# Tuning an antibody against a Campylobacter glycosyltransferase

The surface this antibody covers centres on a beta strand of isoleucines and lysines, flanked by largely polar helices and loops. It belongs to a glycosyltransferase family 2 protein from Campylobacter, and the sequence shown may be a single domain.

Target: MAYCLMLNLDCDASVKKYDVSIIVPVYNVENFIEKCATSLMKQDYESIEFIFVNDCTPDKSMEVLQQTLNKYPNRKDDVKIIKNQQNSGSSITRQNGLNIANGEYITFFGLR

Starting antibody Fv: VH: QVQLQQSGADLVRPGASVKLSCTASGFDITLYDLHWVKQRPEQGLEWIGRIDAGSRETKYAPKFQDKATLTADTSSNTAYLQLSSLTSEDTAVYYCGRMWYDDSWGQGTTLTVSS VL: DIVMTQSQKLMSTSVGDRVSITCKASQIIRNNIAWYQQKPGQSPKPLIYLRSIRHTGVPDRFTGSGSGTDFTLTINNVQSDDLADYFCLQHSRSSTTFGAGTKLELK

Co-folded model of the target and the binder:
């Protein structure tokens, strides 16, 4: 999926904590999410919020994600995890991540 | 099906210590923080602290640092809350739980401290 | 420590009403706020996390909102089953603090 930085129109500069929020939809990616999460956790830039949105994945994606995140305790406070009420597809999943993002800029990271 | 099963009600004397248990099923406690919360009768909720059972790292609310000790036994998938030097102020229901997006709470353990 | 203040301890309402329960933080917090519901003799039930995300199974008549230090749980079309205590909280891996609670009762 395309990865554009977009300005977070809901971000009040007086309450901003992060420069960038990276939103990662999660559905049926158990074979890919470890490599993705590892590369995200290894980012040198500090002011990044990571938002993983579970679109009711039926596989082990979330267990693999949690195991991976636990290897990077210095970044765990920068991670948010949310879950959709039901499998909703990529557009709704990205919107749900955007709704809670605290970064000045938003980017979406697609695994598929 | 994530479940947290807490130990049964306990009646203890002032000055004693007690160890309350919280056994997880449906998930591995080493993957998540486990939180403990106190609720005195007819009162609100107070956070005691949390434990990362994988690393054994703990954090405590300031008022519980000298009262509570959080431990875990990963082989039995069980977390523990130990309370020391019990007084009547420790009479409460104690809950254990996960607080992430997939919250799950135990049924609570009633502790009564009575002379 | 962040103090969470629920200034109204008791609110009276009628079935069908819209109710807003407020919570003020002692300092600016982002979206690390949640709401729990508790009925007598029961464990707290999570309603809202990250300010506005409903937990699985929570009816959409429960909505969370707010920013800065001021946060609100809104219950639209109140049902008799919604009569309970409601607690706000801020939470992180380093600390969690609860408001004192707001009891919602029927007029």
């Amino acid at each position: 999926m395309a990865y554009c930085l977009m300005l977070n129109l809901d971000c009040d500069a007086s309450v901003k904590k992060y420069d960038v929020s990276i939103i990662v939809p999660v559905y049926n990616v158990e074979n890919f999410i470890e490599k993705c999460a590892t590369s995200l956790m290894k980012q040198d830039y500090e002011s990044i919020e990571f938002i993983f949105v579970n679109d009711c994945t039926p596989d082990k994606s979330m267990e693999v994600l949690q195991q991976t995140l636990n290897k990077y305790p210095n970044r765990k406070d920068d991670v948010k995890i949310i879950k959709n009420q039901q499998n909703s597809g990529s557009s709704i999943t990205r919107q749900n991540g955007l709704n809670i993002a605290n970064g000045e800029y938003i980017t979406f990271f697609g695994l598929r | 099906q994530v479940q947290l099963q807490q130990s049964g009600a306990d009646l203890v004397r002032p000055g004693a210590s007690v160890k309350l248990s919280c056994t997880a099923s449906g998930f591995d406690i080493t993957l998540y923080d486990l939180h403990w919360v106190k609720q005195r009768p007819e009162q609100g909720l107070e956070w005691i602290g949390r434990i990362d059972a994988g690393s054994r790292e703990t954090k405590y609310a300031p008022k519980f640092q000298d009262k509570a000790t959080l431990t875990a036994d990963t082989s039995s998938n069980t977390a523990y809350l130990q309370l020391s030097s019990l007084t009547s102020e420790d009479t409460a229901v104690y809950y254990c739980g996960r607080m992430w997006y997939d919250d799950s709470w135990g049924q609570g353990t009633t502790l009564t401290v009575s002379s | 420590d962040i103090v969470m203040t629920q200034s109204q301890k008791l609110m009276s309402t009628s079935v069908g009403d819209r109710v807003s329960i407020t919570c003020k933080a002692s300092q600016i917090i982002r979206n690390n706020i949640a709401w729990y519901q508790q009925k007598p003799g029961q464990s707290p039930k999570p309603l809202i996390y990250l300010r506005s995300i409903r937990h699985t199974g929570v009816p959409d008549r429960f909505t969370g909102s707010g920013s800065g230090t001021d946060f609100t749980l809104t219950i639209n079309n109140v049902q008799s089953d919604d009569l309970a205590d409601y607690f706000c909280l801020q939470h992180s891996r380093s600390s969690t603090t609860f408001g004192a609670g707001t009891k919602l009762e029927l007029k």

Every structure here is predicted, and every binding outcome is inferred from those predictions rather than measured. A script makes each swap in the incumbent, the best design so far. Numbering runs sequentially along each chain. Antibody residues carry VH or VL, and all others belong to the target.

## 1. Valine in place of VL Tyr49

This framework tyrosine rests against the target's Ile82 and hydrogen-bonds to the backbone of Lys83. With valine, the modelled interaction gets far weaker, and the starting design stays. The mutant cannot be placed reliably on the target, probably because valine has neither the ring's reach nor its hydroxyl.

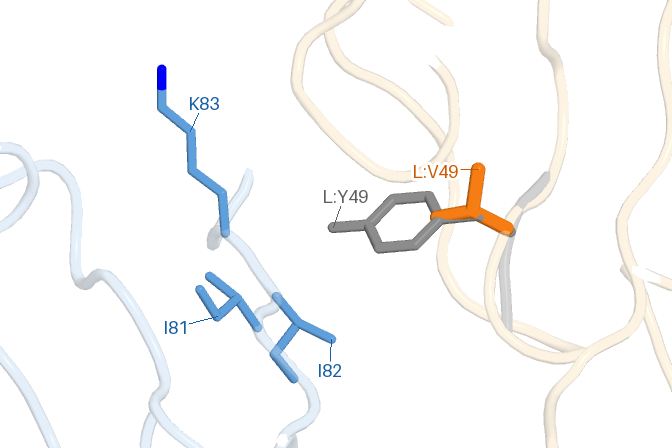
Valine (orange) in place of VL Tyr49 (gray), overlaid on the earlier pose, with target Ile81, Ile82 and Lys83 (blue). Each close-up shows one of several predicted models, with close polar atoms joined by dashes; a bond that most other predictions lack is treated as absent in the text.

## 2. Isoleucine in place of VL Arg93

In CDR-L3, this arginine sits near another positive charge, Lys76. The swap is predicted to be very harmful. Isoleucine touches Asp77 and VH Asp33 gains a salt bridge to Lys76, but VL Arg30 leaves Asn102 and VL Asn31 loses its hydrogen bond to the Ile100 backbone. A greasy side chain in this charged patch may shift the neighbouring loop.

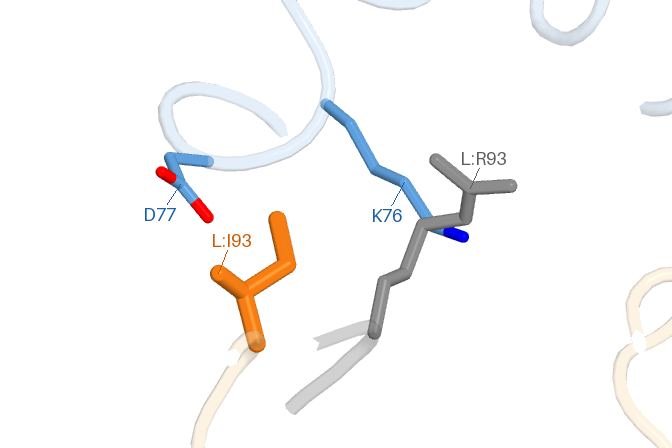
Isoleucine in place of VL Arg93, with target Lys76 and Asp77.

## 3. Alanine in place of VL Arg54

This CDR-L2 residue hydrogen-bonds to Gln85 through its backbone. The prediction is about level, and a tie leaves the incumbent in place. Alanine makes the same bond, which suggests the long side chain contributes little.

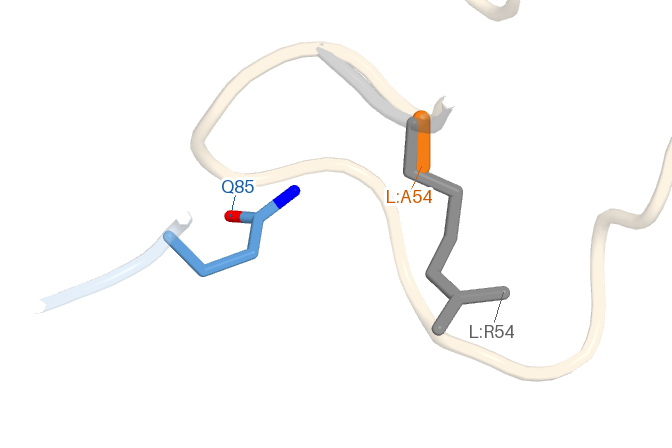
Alanine in place of VL Arg54, with target Gln85.

## 4. Valine in place of VL Ile53

Next door, isoleucine lies against Ile82 and Ile100. The mutant comes out ahead in the prediction and becomes the incumbent. Valine keeps Ile82 and gives up Ile100, while across the interface VH Leu31 picks up Glu63. Trimming a carbon may let the whole antibody settle more comfortably.

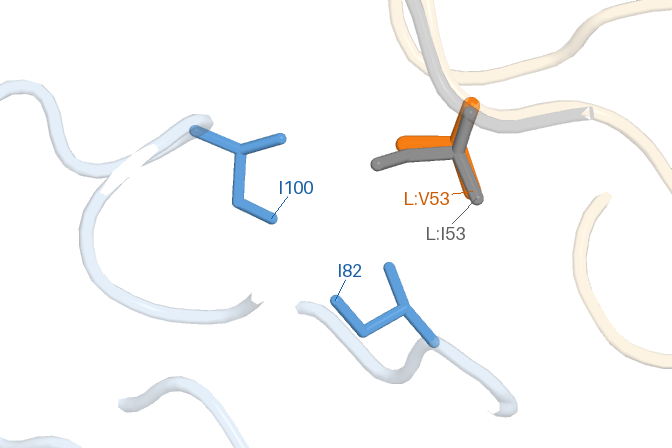
Valine in place of VL Ile53, with target Ile82 and Ile100.

## 5. Valine in place of VL Ile29

This CDR-L1 isoleucine has no lasting contact with the target. Shortening it is predicted to be harmless, but is not carried forward. Valine also stays clear of the target, and VL Asn31 loses its bond to the Ile100 backbone at no evident cost.

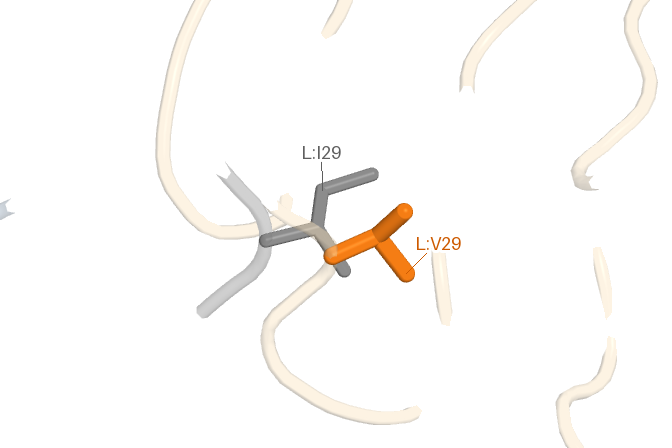
Valine in place of VL Ile29, with no target residue close enough to draw.

## 6. Serine in place of VH Asp52

The aspartate, in CDR-H2, has no consistent partner on the target. The modelled interaction is essentially unchanged. Serine finds no partner either, so simply removing the negative charge seems to achieve little.

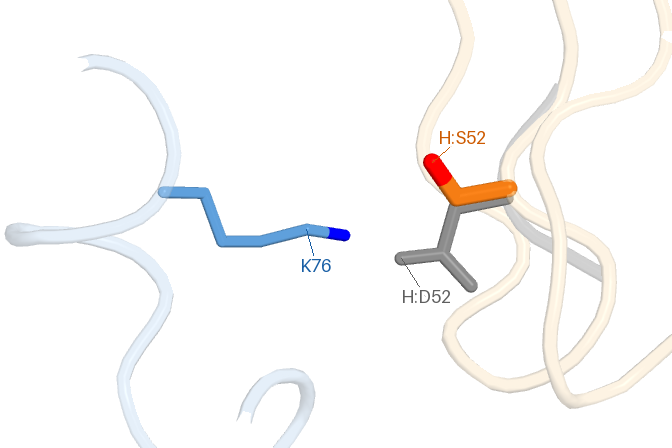
Serine in place of VH Asp52, with target Lys76.

## 7. Glutamate in place of VH Leu31

This CDR-H1 leucine leans on Glu63 and Gln67 in a target helix, while its backbone hydrogen-bonds to Gln66 and Asn70. By the model, the mutant is far less likely to bind. No dependable bound arrangement emerges. A plausible cause is repulsion between the new acid and Glu63, along with the loss of leucine's fit.

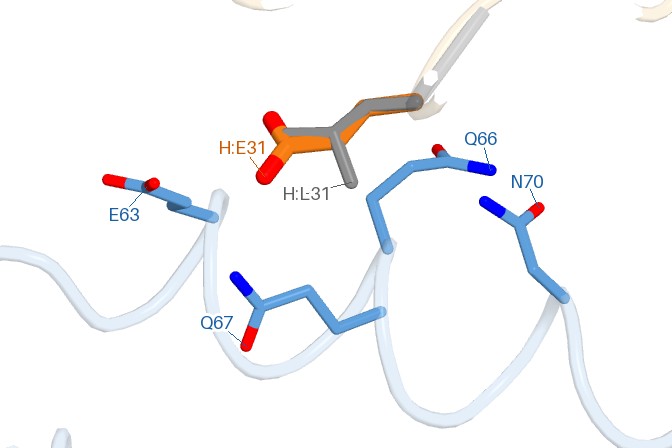
Glutamate in place of VH Leu31, overlaid on the earlier pose, with target Glu63, Gln66, Gln67 and Asn70.

## 8. Phenylalanine in place of VH Leu31

The same leucine, seated against Glu63 and Gln67, now becomes aromatic. This mutant comes out behind in the prediction. Phenylalanine touches Gln67, but the Glu63 contact and the backbone hydrogen bonds disappear. The bulkier ring probably holds the loop away from the helix.

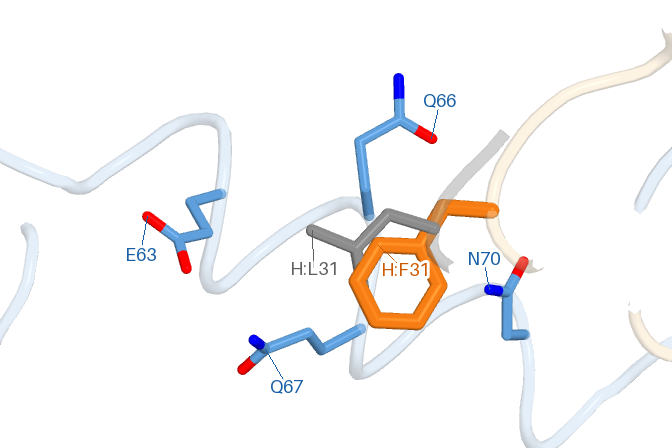
Phenylalanine in place of VH Leu31, with target Glu63, Gln66, Gln67 and Asn70.

## 9. Valine in place of VH Tyr101

From CDR-H3, this tyrosine spans Ile81, Ile82 and Lys83 on the strand. Valine makes the modelled interaction much weaker. It reaches Ile81 and Lys83 but misses Ile82, and a new salt bridge from VH Asp102 to Lys83 does not compensate. The strand appears to need the broad cover of a ring.

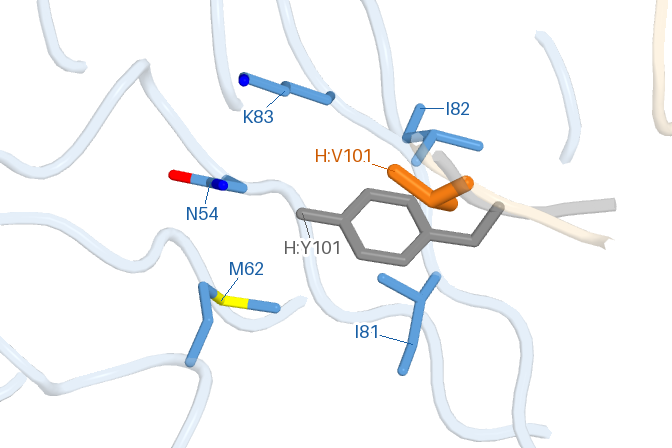
Valine in place of VH Tyr101, with target Asn54, Met62, Ile81, Ile82 and Lys83.

## 10. Asparagine in place of VH Asp52

Here the unpartnered CDR-H2 aspartate becomes its amide. The swap is predicted to be helpful, and joins VL Val53 in the incumbent. Asparagine hydrogen-bonds to Asn70, as does the backbone of VH Thr30, while VH Ser55 meets Asn70 and VH Leu31 settles against Gln66. Since serine also removed the charge, the gain likely comes from the amide's reach and ability to donate a hydrogen bond.

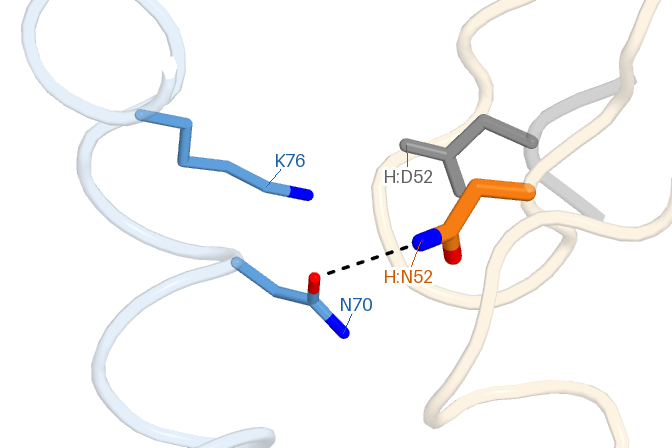
Asparagine in place of VH Asp52, with target Asn70 and Lys76.

## 11. Tyrosine in place of VH Gly54

This CDR-H2 glycine makes no regular contact with the target. The mutant ties in the prediction. Tyrosine lies against Asn70 and VH Tyr101 gains Asn54 and Met62, but VH Leu31 and VH Ser55 lose their hold on Asn70. The gains and losses may cancel.

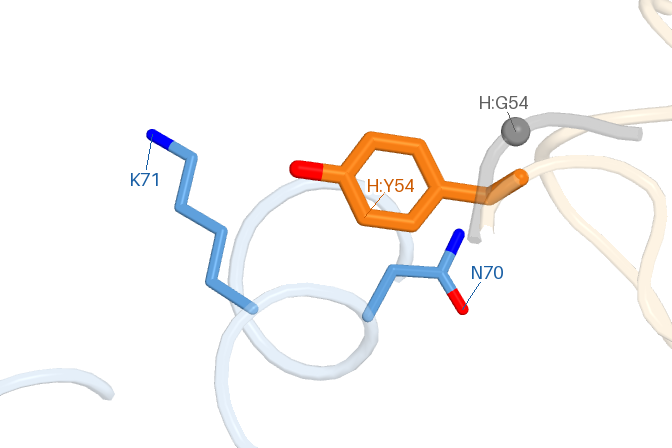
Tyrosine in place of VH Gly54, with target Asn70 and Lys71.

## 12. Glutamine in place of VL His55

The backbone of this CDR-L2 histidine hydrogen-bonds to Gln85. With glutamine, the antibody is about as likely to bind, by the model. The bond survives, presumably because it needs no particular side chain. Elsewhere, VH Tyr101 gains Asn54 and Met62 while VL Arg30 lets go of Lys16.

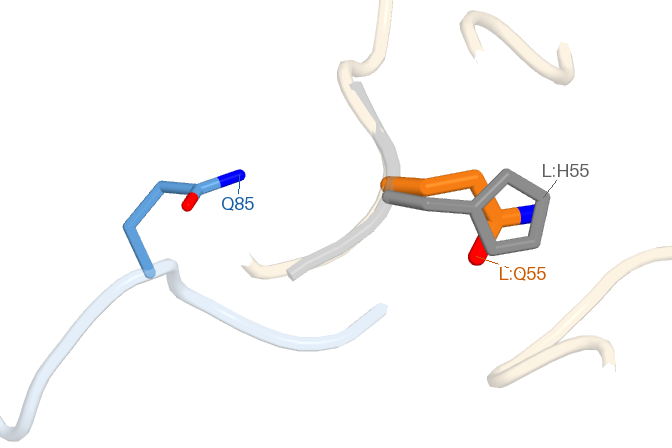
Glutamine in place of VL His55, with target Gln85.

## 13. Lysine in place of VH Asp28

This swap reverses a CDR-H1 charge that has no stable target contact. It is predicted to be harmless. Lysine engages nothing either, so the position probably lies too far out for its charge to matter.

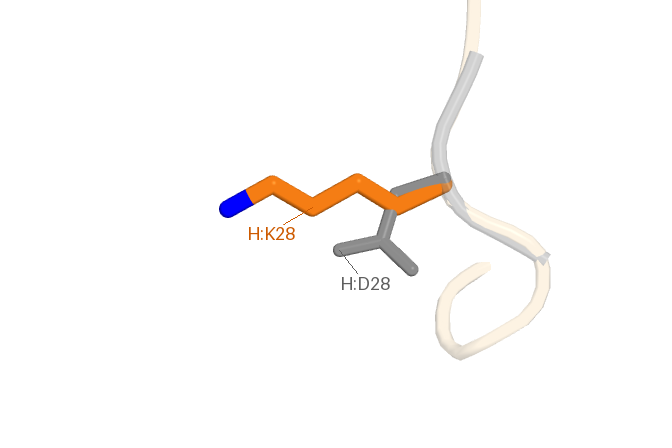
Lysine in place of VH Asp28, with no target residue close enough to draw.

## 14. Arginine in place of VL Ile28

In CDR-L1, this isoleucine touches Val15 on a target loop. The modelled interaction holds steady. Arginine instead rests on Ser14 and hydrogen-bonds to it, apparently an even trade.

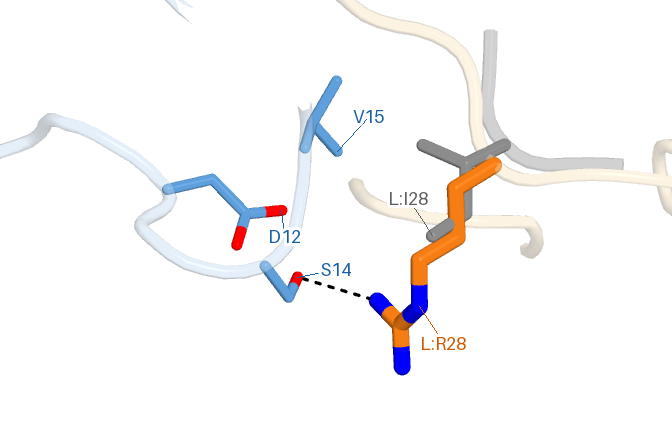
Arginine in place of VL Ile28, with target Asp12, Ser14 and Val15.

## 15. Aspartate in place of VL Arg93

In the current incumbent, this arginine remains near Lys76 but also touches Asp77 and forms a salt bridge with it. Reversing the charge comes out level in the prediction. Aspartate sits against the like-charged Asp77, VH Arg50 approaches Lys76, and VH Tyr101 gains Asn54 and Met62. These contacts do not readily explain the tie. Polarity may matter more than the sign of the charge, though isoleucine was tried in an earlier design.

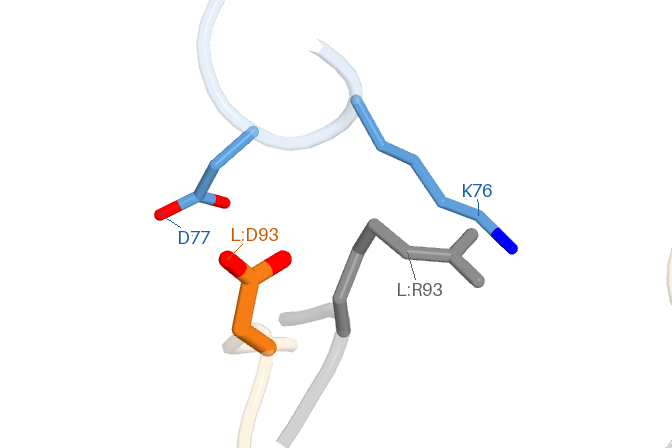
Aspartate in place of VL Arg93, with target Lys76 and Asp77.

## 16. Methionine in place of VL Arg30

This CDR-L1 arginine runs along Val15, Lys16 and Lys17, hydrogen-bonding to the backbones of Val15 and Lys16. The modelled interaction gets stronger, and the mutant takes over as incumbent. Methionine gives up those bonds and nestles against Val15 and Asn102. It may help by keeping a long, flexible side chain while removing a positive charge beside the lysines.

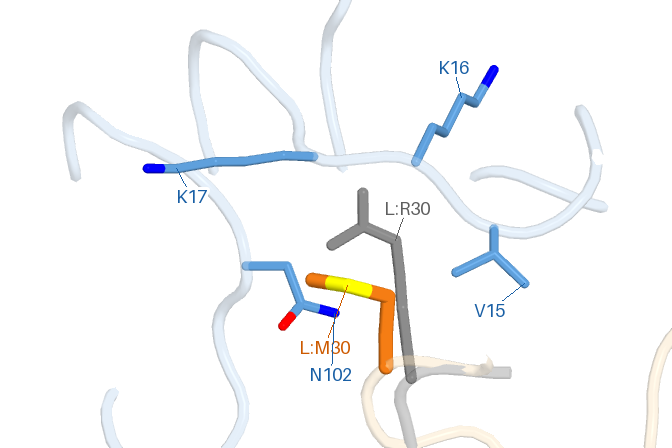
Methionine in place of VL Arg30, with target Val15, Lys16, Lys17 and Asn102.

## 17. Lysine in place of VH Leu31

The leucine still contacts Glu63 and Gln67, with its backbone bonded to Asn70. Lysine is predicted to be harmful, so the incumbent stands. It keeps the side-chain contacts and adds a salt bridge to Glu63, but loses the bond to Asn70. An exposed charge pair is probably worth less here than a well-seated loop.

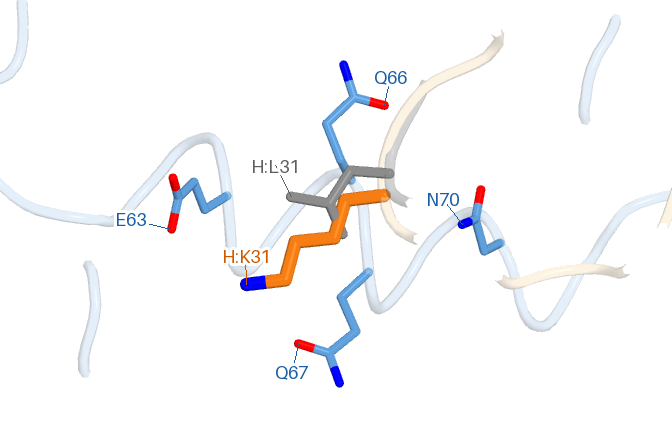
Lysine in place of VH Leu31, with target Glu63, Gln66, Gln67 and Asn70.

## What this target wants

The best design carries VL Val53, VH Asn52 and VL Met30, and comes out far ahead of the start in the prediction, with a confidently modelled interface.

Final antibody Fv: VH: QVQLQQSGADLVRPGASVKLSCTASGFDITLYDLHWVKQRPEQGLEWIGRINAGSRETKYAPKFQDKATLTADTSSNTAYLQLSSLTSEDTAVYYCGRMWYDDSWGQGTTLTVSS VL: DIVMTQSQKLMSTSVGDRVSITCKASQIIMNNIAWYQQKPGQSPKPLIYLRSVRHTGVPDRFTGSGSGTDFTLTINNVQSDDLADYFCLQHSRSSTTFGAGTKLELK

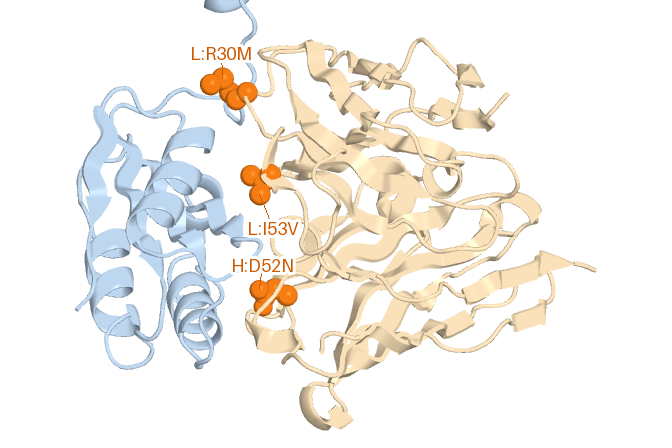
The final complex, with the target pale blue, the antibody pale orange and the changed side chains as orange spheres.

On the strand around Ile82, the predictions favor tyrosines at VL 49 and VH 101, with a compact valine at VL 53. On the helix, they favor leucine at VH 31 and an asparagine at VH 52 that reaches Asn70. Beside Val15 and its neighbouring lysines, neutral methionine at VL 30 is preferred to arginine.

VL 54 and VL 55 hold Gln85 through their backbones and tolerate the swaps tried, as do the peripheral VL 28, VL 29, VH 28 and VH 54. The predictions argue against shrinking either tyrosine to valine, putting charge or a bulky ring at VH 31, and replacing the charged residue at VL 93 with isoleucine. They also discourage giving up close packing or backbone hydrogen bonds just to gain a salt bridge.